# Mutating a minibinder against a bacterial glyoxalase-family protein

The target is a bacterial glyoxalase/fosfomycin resistance/dioxygenase domain-containing protein, and the sequence used may be a single domain of it. The binding site combines strands rich in aromatic side chains with their neighbouring loops.

Target sequence: MPNERTYPILPCGNLDESISFYESLGFKRTYRQLRPNPYAVVALEDIQIHLFSFEGFNPADSYGSVIIVVPDPQDLYNAFAAGLRETYGKLPIAGIPRILRPRKKFGTVSGFSIVDPGGNWLRISKLGDTEQEDSAEKAEGLAQVIYVAARLGDAHGNELLALKTLENGLTRYTDAMDIDLAKAYLYRAELAVRTNNLELAQSSLAAALSLTFTEEEKAAILDELAHVTSLVNQK

Starting minibinder, 70 residues: SSELEEIRKWLKEELKKSKDPEERQQIKDLIEFVEEILNDPGTSEDKVIAFYNALQLLFFKRMEKARKRQ

Folding the sequences together gives this model.
């Protein structure tokens, strides 16, 4: 039986700040030294991450990126988000560090992203989920716009381009189904919170709430509506 | 451990050659680090990995400085 393991070694600007961030996610620190060179190891179940810092490292310049494949990204996200809310008083969804929720809209890959205090990207993916990535690319109309905007905003970290893409789609597809309009308004509200535009966040949430749905459609967006409502209210 | 003893010897020779105060301090820290490892037969694997990562940073900084000169 193969038994190979890979442990990333990631830079950070401040070792103890990064240790504290990972402890908020539920990791346990299993090694720490500050001298002569700052180094730490944090672990959660089978995940093990090594951290180091050095003078002059800027988190905004990090190219660090790791894919972590897990059986259940939603359960992991829920645990991480709870810990981050406890530590930061609200969910950090913009800047460094941040966490971005799982998205399963229109066949997008089930998973989520974290940017740690060192500026490193942790991309959590579901085991065996690669086939779903391509089905959303064949979506049409506003549903495709939402997929592209989510890629730009969540996978590539470009909220302003994601907003522009979403606005253009909302202008173009005025005859979209109300469920697709609601999803677009909810994502716009989320992007607005991330870009510190409270007026747009509130108006976008209100626009989503003004639409009428079947009971099945209401059930389908309930979790997203609750999540986005929480984000708008945390400011 | 014979590998770490050769590295210690190399670091001591590099300290004699080095004129940059920042590099000299980095080399002194690496010598202290490797001596701690060599003097403790119970040294954890993580500490040895930390040492090799710190040694790699020395090479990285030297290459960075050489690129800026050229």
């Amino acid at each position: 039986m193969p038994n190979e393991r890979t442990y990333p070694i990631l830079p950070c600007g401040n070792l103890d700040e990064s240790i504290s961030f990972y402890e908020s996610l539920g990791f346990k620190r299993t090694y720490r030294q500050l001298r002569p060179n700052p180094y730490a190891v944090v672990a959660l179940e089978d995940i093990q991450i090594h951290l180091f810092s050095f003078e002059g490292f800027n988190p905004a310049d990090s190219y660090g990126s790791v894919i972590i494949v897990v059986p259940d990204p939603q359960d992991l996200y829920n645990a991480f988000a709870a810990g981050l809310r406890e530590t930061y008083g609200k969910l950090p969804i913009a800047g460094i560090p941040r966490i971005l929720r799982p998205r399963k809209k229109f066949g997008t890959v089930s998973g989520f992203s974290i940017v740690d205090p060192g500026g490193n990207w942790l991309r959590i993916s579901k085991l065996g989920d690669t086939e779903q990535e391509d089905s959303a690319e064949k979506a049409e109309g506003l549903a495709q716009v939402i997929y592209v905007a989510a890629r730009l905003g969540d996978a590539h970290g470009n909220e302003l381009l994601a907003l522009k893409t979403l606005e253009n789609g909302l202008t173009r597809y005025t005859d979209a189904m109300d469920i697709d309009l609601a999803k677009a308004y909810l994502y716009r509200a989320e992007l607005a919170v991330r870009t510190n535009n409270l007026e747009l966040a509130q108006s976008s949430l209100a626009a989503a709430l003004s639409l009428t749905f079947t009971e099945e459609e209401k059930a389908a967006i309930l979790d997203e509506l609750a999540h986005v409502t929480s984000l708008v209210n945390q400011k | 451990s014979s590998e770490l003893e050769e590295i210690r010897k190399w670091l001591k020779e590099e300290l004699k050659k080095s004129k940059d105060p920042e590099e000299r301090q980095q080399i002194k820290d690496l010598i202290e680090f490797v001596e701690e490892i060599l003097n403790d037969p119970g040294t954890s694997e993580d500490k040895v990995i930390a040492f090799y990562n710190a040694l790699q940073l020395l090479f990285f900084k030297r290459m960075e400085k050489a690129r800026k000169r050229q």

Binder helix 2 initially rests D29 against target loop residue P36, and F33 against target Q33 and P36. Helix 3 lies across the strands, where its D46, K47, I49, A50, N53, A54 and L57 together cover target Y31, N37, Y39, V41, H50, F52 and F54.

All structures and binding outcomes here are computed, not measured. Each step mutates the current lead, meaning the best binder so far, and mutation names always refer to binder positions.

1. Carrying Q26F+F33M, the binder is predicted to bind better than the starting design and becomes the current lead. On helix 2, Q26 has no stable contact, whereas F26 lies against target P36. M33 keeps the old contacts with target Q33 and P36. Binder D29 gains packing and a salt bridge with target R35, although binder E22 nears the like-charged target E55 and binder A54 leaves target N37. Aromatic rings pack well on proline, which may explain the gain, but neither mutation is tested alone.

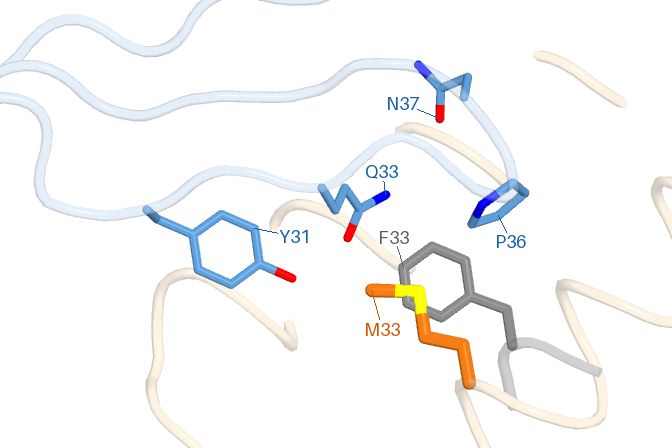
F33M is shown with the old side chain in gray, the new one in orange, and target Y31, Q33, P36 and N37 in blue. In every panel, a dashed line is a polar contact in that particular model; the text follows the consensus of the predictions, so the two can differ.

2. F26I+D46W probably leaves the binder holding the target far less tightly, according to the prediction, and is dropped. No reliable bound arrangement emerges. Isoleucine removes the ring beside target P36, and tryptophan may be too bulky for the spot where helix 3 meets target Y31 and V41.

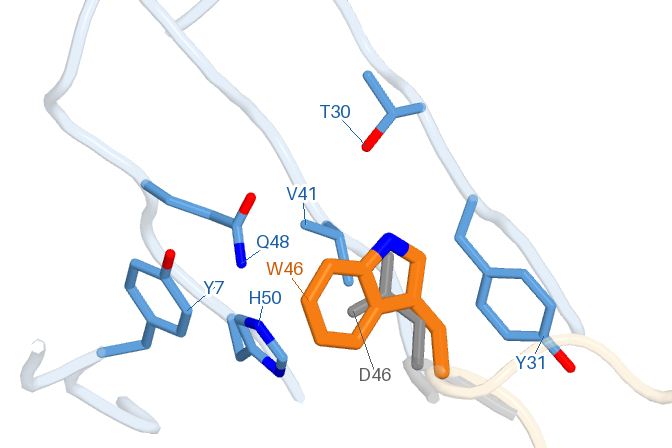
D46W is shown among target Y7, T30, Y31, V41, Q48 and H50.

3. Grafting L30F+K47I onto the current lead loosens its predicted grip, so the pair is not kept. Binder position 30 still touches target P36, and position 47 still touches target Y31. Binder A54 shifts from target P36 to N37, which also gains hydrogen bonds from binder N53 and the A50 backbone. These contacts do not explain the decline, and they show that extra hydrogen bonds need not mean a better design.

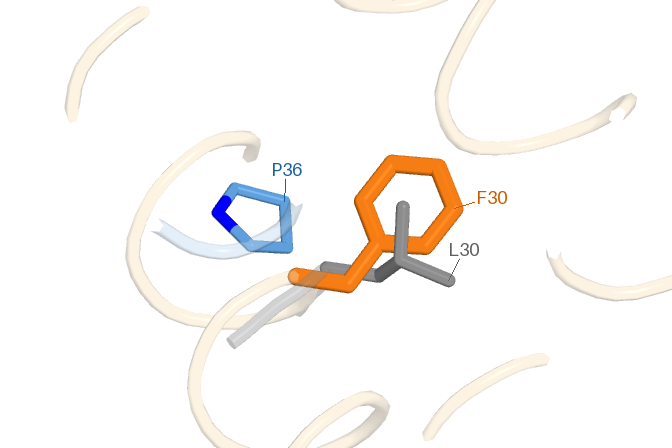
L30F appears beside target P36.

4. For the F26E+A50M+L57F variant, computed binding strength shrinks sharply, and the current lead stands. The binder can no longer be placed with confidence. Glutamate puts a charge where a ring covers target P36, methionine lengthens a small side chain facing target Y39, and phenylalanine enlarges the leucine beside target N37, F52 and F54. Lost nonpolar contact and crowding are both plausible causes.

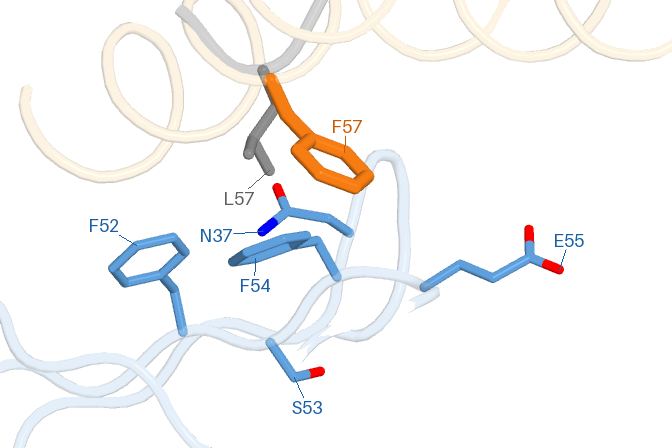
L57F, with the variant laid onto the earlier design's pose, is shown near target N37, F52, S53, F54 and E55.

5. The verdict on L30M+M33N+A54L is greatly reduced predicted binding, with no dependable pose, and the set is discarded. In the current lead, all these positions touch target P36, and binder M33 also reaches target Q33. Making one side chain polar while reshaping or enlarging the others may spoil the fit around the proline.

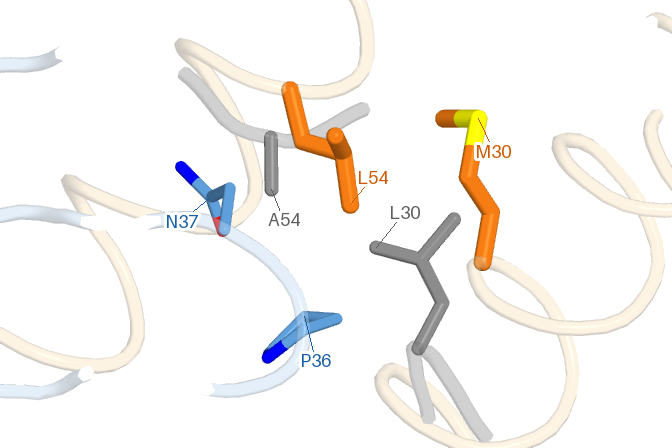
A54L and L30M are drawn with target P36 and N37.

6. Carrying L30F+E32D+I49M, the binder is severely impaired in modelled binding relative to the current lead, which stays. Its placement is uncertain. Binder E32 forms a salt bridge with target R35 that the shorter aspartate may struggle to make, and flexible methionine may sit less well on target H50 than branched isoleucine. L30F also features in step 3, but is isolated in neither case.

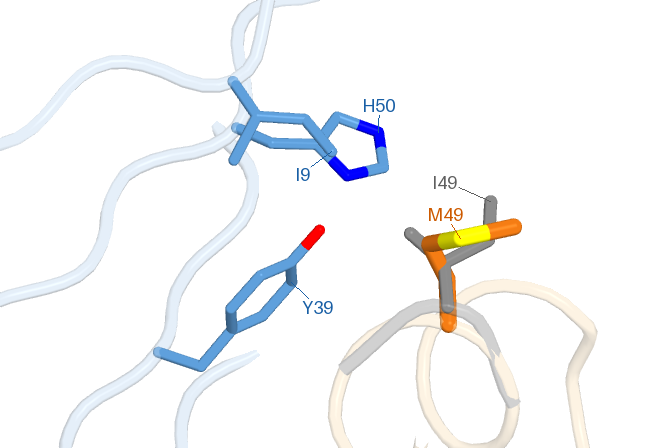
I49M is shown near target I9, Y39 and H50.

7. E23D+D46E+N53F is expected to leave the binder binding more tightly, and this variant becomes the current lead. On helix 3, the longer E46 keeps its packing with target Y31 and V41 and adds a hydrogen bond to target T30. F53 retains the contacts of asparagine with target Y39 and F52 and extends to I9, a hydrophobic patch that plausibly suits a ring. Position 23 stays out of contact. Elsewhere, binder A50 gains target Y31, binder L57 loses target F54, and binder E22 is no longer close to the like-charged target E55. The credit cannot be divided among the mutations.

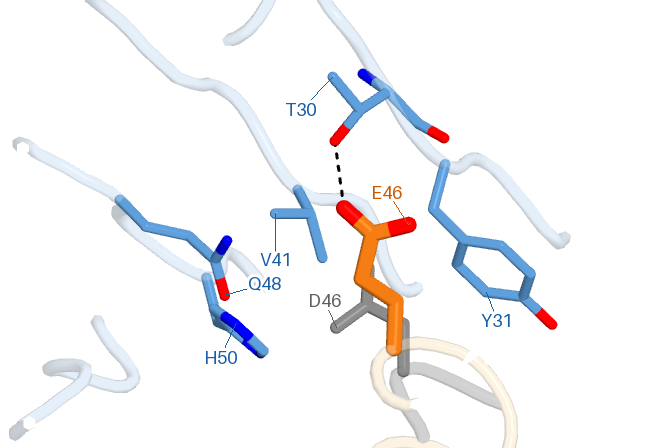
D46E is drawn among target T30, Y31, V41, Q48 and H50.

8. Grafting V34A+L38I+V48I onto the current lead leaves its predicted grip about the same. These positions on helices 2 and 3 make no lasting contact with the target before or after, which probably explains why modest nonpolar swaps matter so little. They are not carried forward.

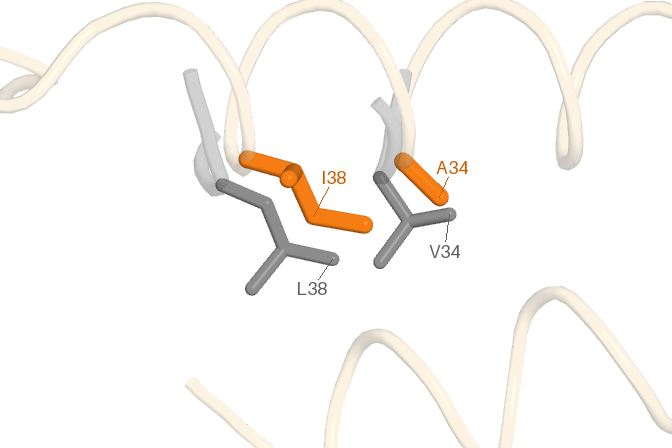
V34A and L38I are shown with no target residue close enough to draw.

9. For the K47R+A50M+F53W variant, predicted binding strength falls steeply, no trustworthy complex is found, and the current lead remains. Each mutation enlarges a helix 3 residue already in contact: K47 with target Y31, A50 with target Y31 and Y39, and F53 with target I9, Y39 and F52. The added bulk may hold the helix away from the strands.

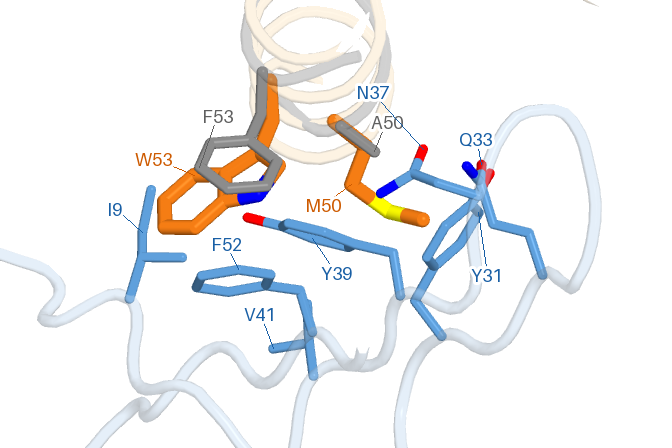
F53W and A50M, laid onto the earlier design's pose, are shown with target residues including I9, Y31, Y39 and F52.

10. The computed verdict on E46R+A50G+L57G is much weaker binding, without a settled pose, and the set is rejected. Arginine reverses the charge of the side chain that hydrogen-bonds to target T30. The glycines remove side chains lying against target Y31, Y39 and N37, and may also destabilize helix 3.

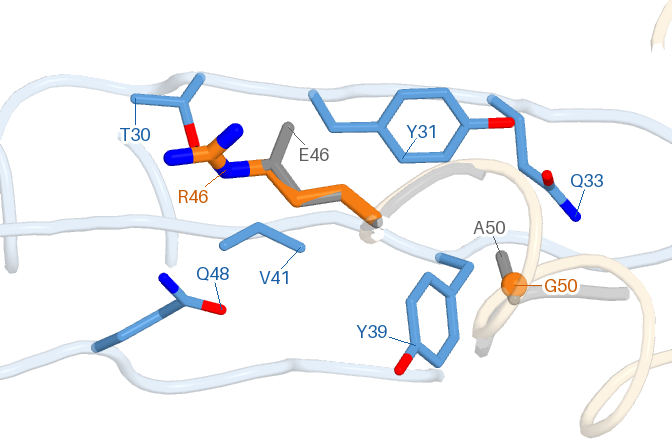
E46R and A50G appear with target T30, Y31, Q33, Y39, V41 and Q48.

11. Carrying E46F+F53I+L57N, the binder is predicted to bind far worse than the current lead and is set aside. Its position on the target is unresolved. Phenylalanine cannot replace the glutamate's hydrogen bond to target T30, isoleucine may cover target I9, Y39 and F52 less fully than a ring, and asparagine replaces the leucine resting on target N37.

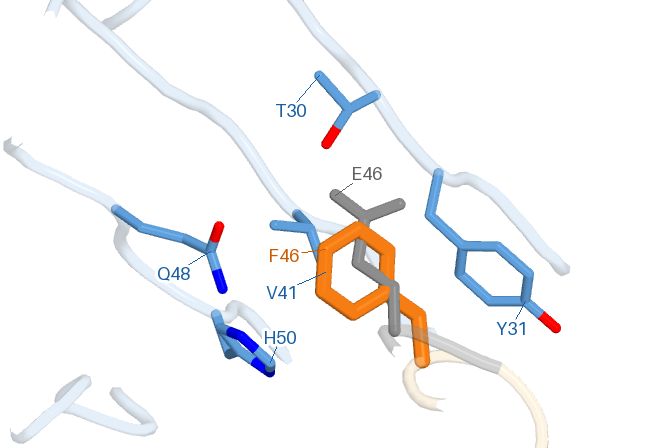
E46F is shown beside target T30, Y31, V41, Q48 and H50.

12. F26D+E46R+A54Y probably leaves the binder much less tightly bound, as modelled, and the current lead is retained. No convincing pose is obtained. Binder F26 and A54 both touch target P36, so a charge at one and a large ring at the other could disrupt that packing. As in step 10, arginine displaces the glutamate bonded to target T30.

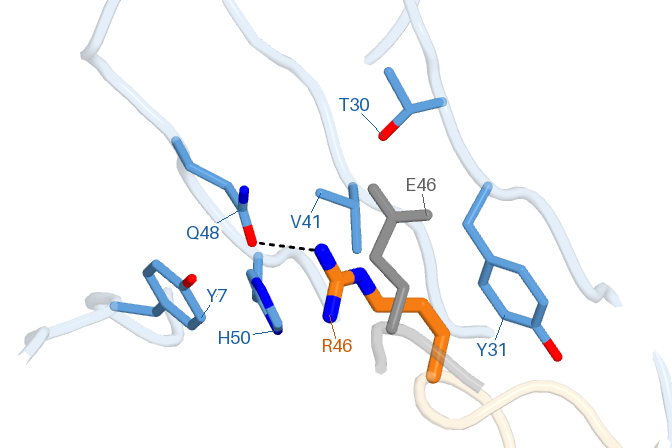
E46R is drawn with target Y7, T30, Y31, V41, Q48 and H50.

13. Grafting F26I+E45A+A54L onto the current lead greatly loosens its computed grip and leaves the pose in doubt, so none is kept. Binder E45 only grazes target Y7, whereas F26 and A54 sit against target P36. The mutations around the proline therefore seem the likelier cause.

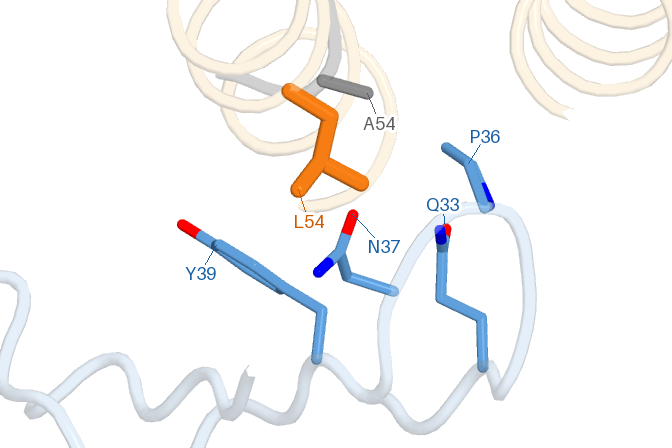
A54L appears near target Q33, P36, N37 and Y39.

14. For the F26D+E46D+A54L variant, expected binding strength shrinks greatly, and the current lead holds. Here the new contacts can be read. Binder D26 merely brushes target P36. Binder D46 keeps its packing and hydrogen-bonds to target Q48 as well as T30, while binder L54 spreads from target P36 onto N37 and Y39. Binder A50 loses target Y31. The added contacts apparently fail to make up for the missing ring, or the leucine may itself disturb how helix 3 sits.

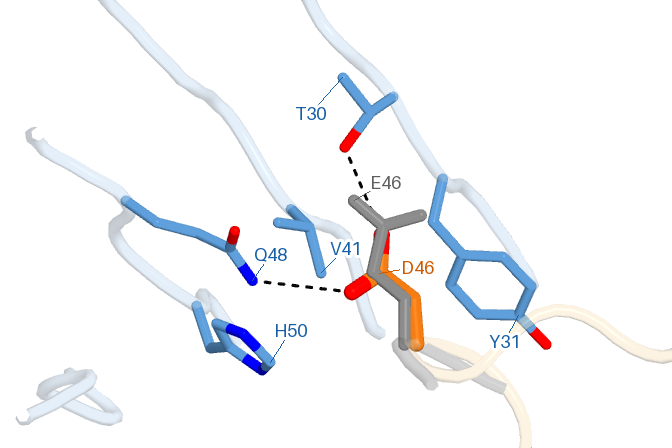
E46D is shown among target T30, Y31, V41, Q48 and H50.

15. The verdict on E13R+Q56R is essentially unchanged predicted binding, and the pair is not adopted. Neither position 13 on helix 1 nor position 56 on helix 3 engages the target steadily with either side chain, so extra positive charge there seems to matter little.

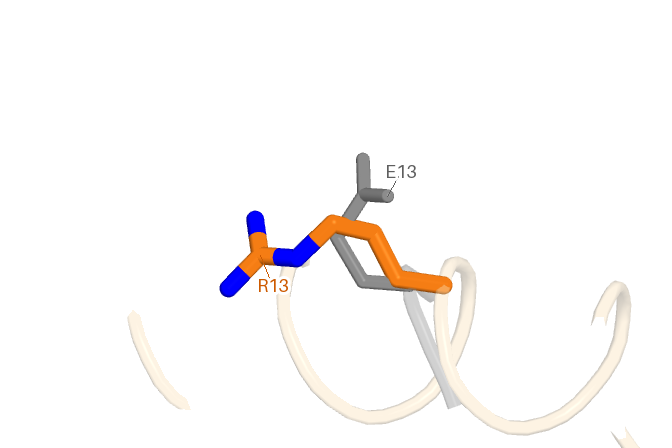
E13R is shown with no target residue near enough to include.

16. Carrying L4F+E6R+K61L, the binder is improved in predicted binding and replaces the current lead. Positions 4 and 6 on helix 1 and position 61 on helix 3 have no persistent target contact before or after, so the contacts do not explain the gain. An effect on the binder's own fold is possible.

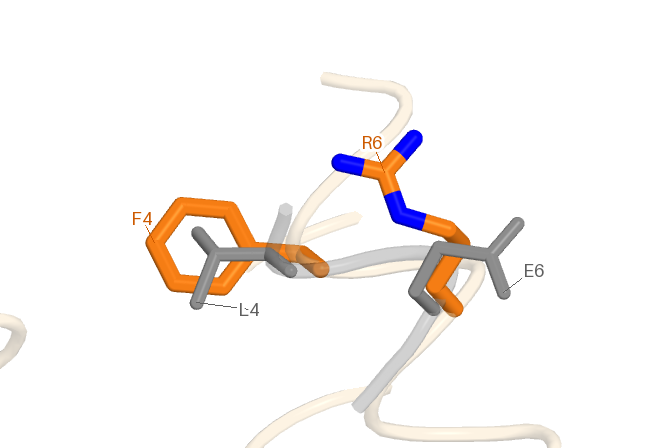
L4F and E6R are drawn without target residues, as none lies close enough.

17. D29T+E46W+K47Y is predicted to leave the binder binding far less tightly, with no credible pose, and is dropped. Binder D29 lies against target R35 and P36, and threonine cannot reproduce its salt bridge to the arginine. Large rings at binder positions 46 and 47 may crowd target Y31 while giving up the glutamate's bond to target T30.

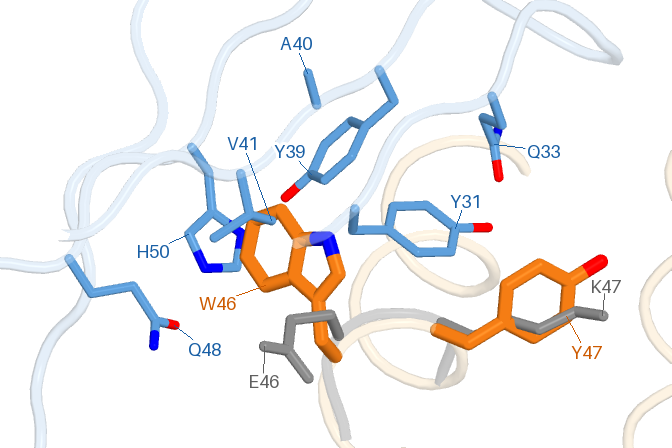
E46W and K47Y, laid onto the earlier design's pose, appear with target residues including Y31, Q33, Y39 and V41.

18. Grafting E45D+I49V onto the current lead loosens its modelled grip, and the pair is not kept. Each side chain loses a carbon. Binder position 45 gives up its faint touch on target Y7, and V49 keeps target H50 but no longer reaches Y7 as isoleucine does. Reduced coverage of that tyrosine is a reasonable explanation.

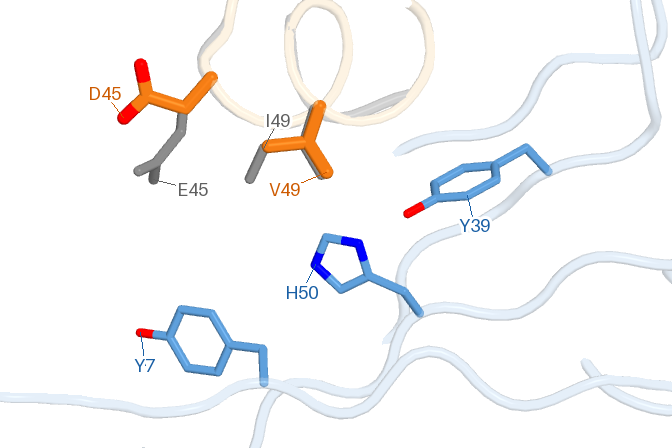
I49V and E45D are shown with target Y7, Y39 and H50.

The best design overall comes from step 16. It carries L4F+E6R+E23D+Q26F+F33M+D46E+N53F+K61L and is predicted to bind far better than the starting design, with a confidently modelled interface.

Final sequence: SSEFERIRKWLKEELKKSKDPEDRQFIKDLIEMVEEILNDPGTSEEKVIAFYFALQLLFFLRMEKARKRQ

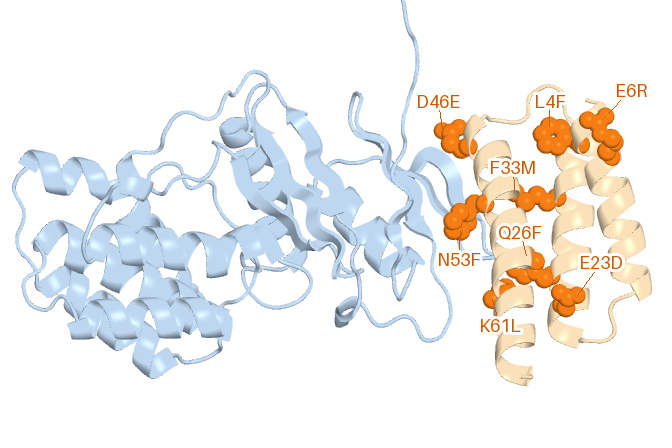
The whole final complex shows the target in pale blue and the binder in pale orange, with side chains that differ from the start as orange spheres.

At the target's R35–N37 loop, the predictions favor nonpolar packing with acids alongside. Aromatic F26, aliphatic L30 and small A54 on the binder surround target P36, binder D29 and E32 form salt bridges with target R35, and binder L57 rests on target N37.

Across the strands, they favor a glutamate at binder position 46 to reach target T30, lysine at 47 along target Y31, and isoleucine at 49 spanning target Y7 and H50. Small A50 fits against target Y31 and Y39, and F53 covers target I9, Y39 and F52.

The predictions disfavor variants that remove the ring at binder position 26, enlarge the alanines at 50 or 54, put an aromatic residue or arginine at 46, shorten 49, or alter the acids facing target R35. Every step combines mutations, so each of these single-position preferences is an inference.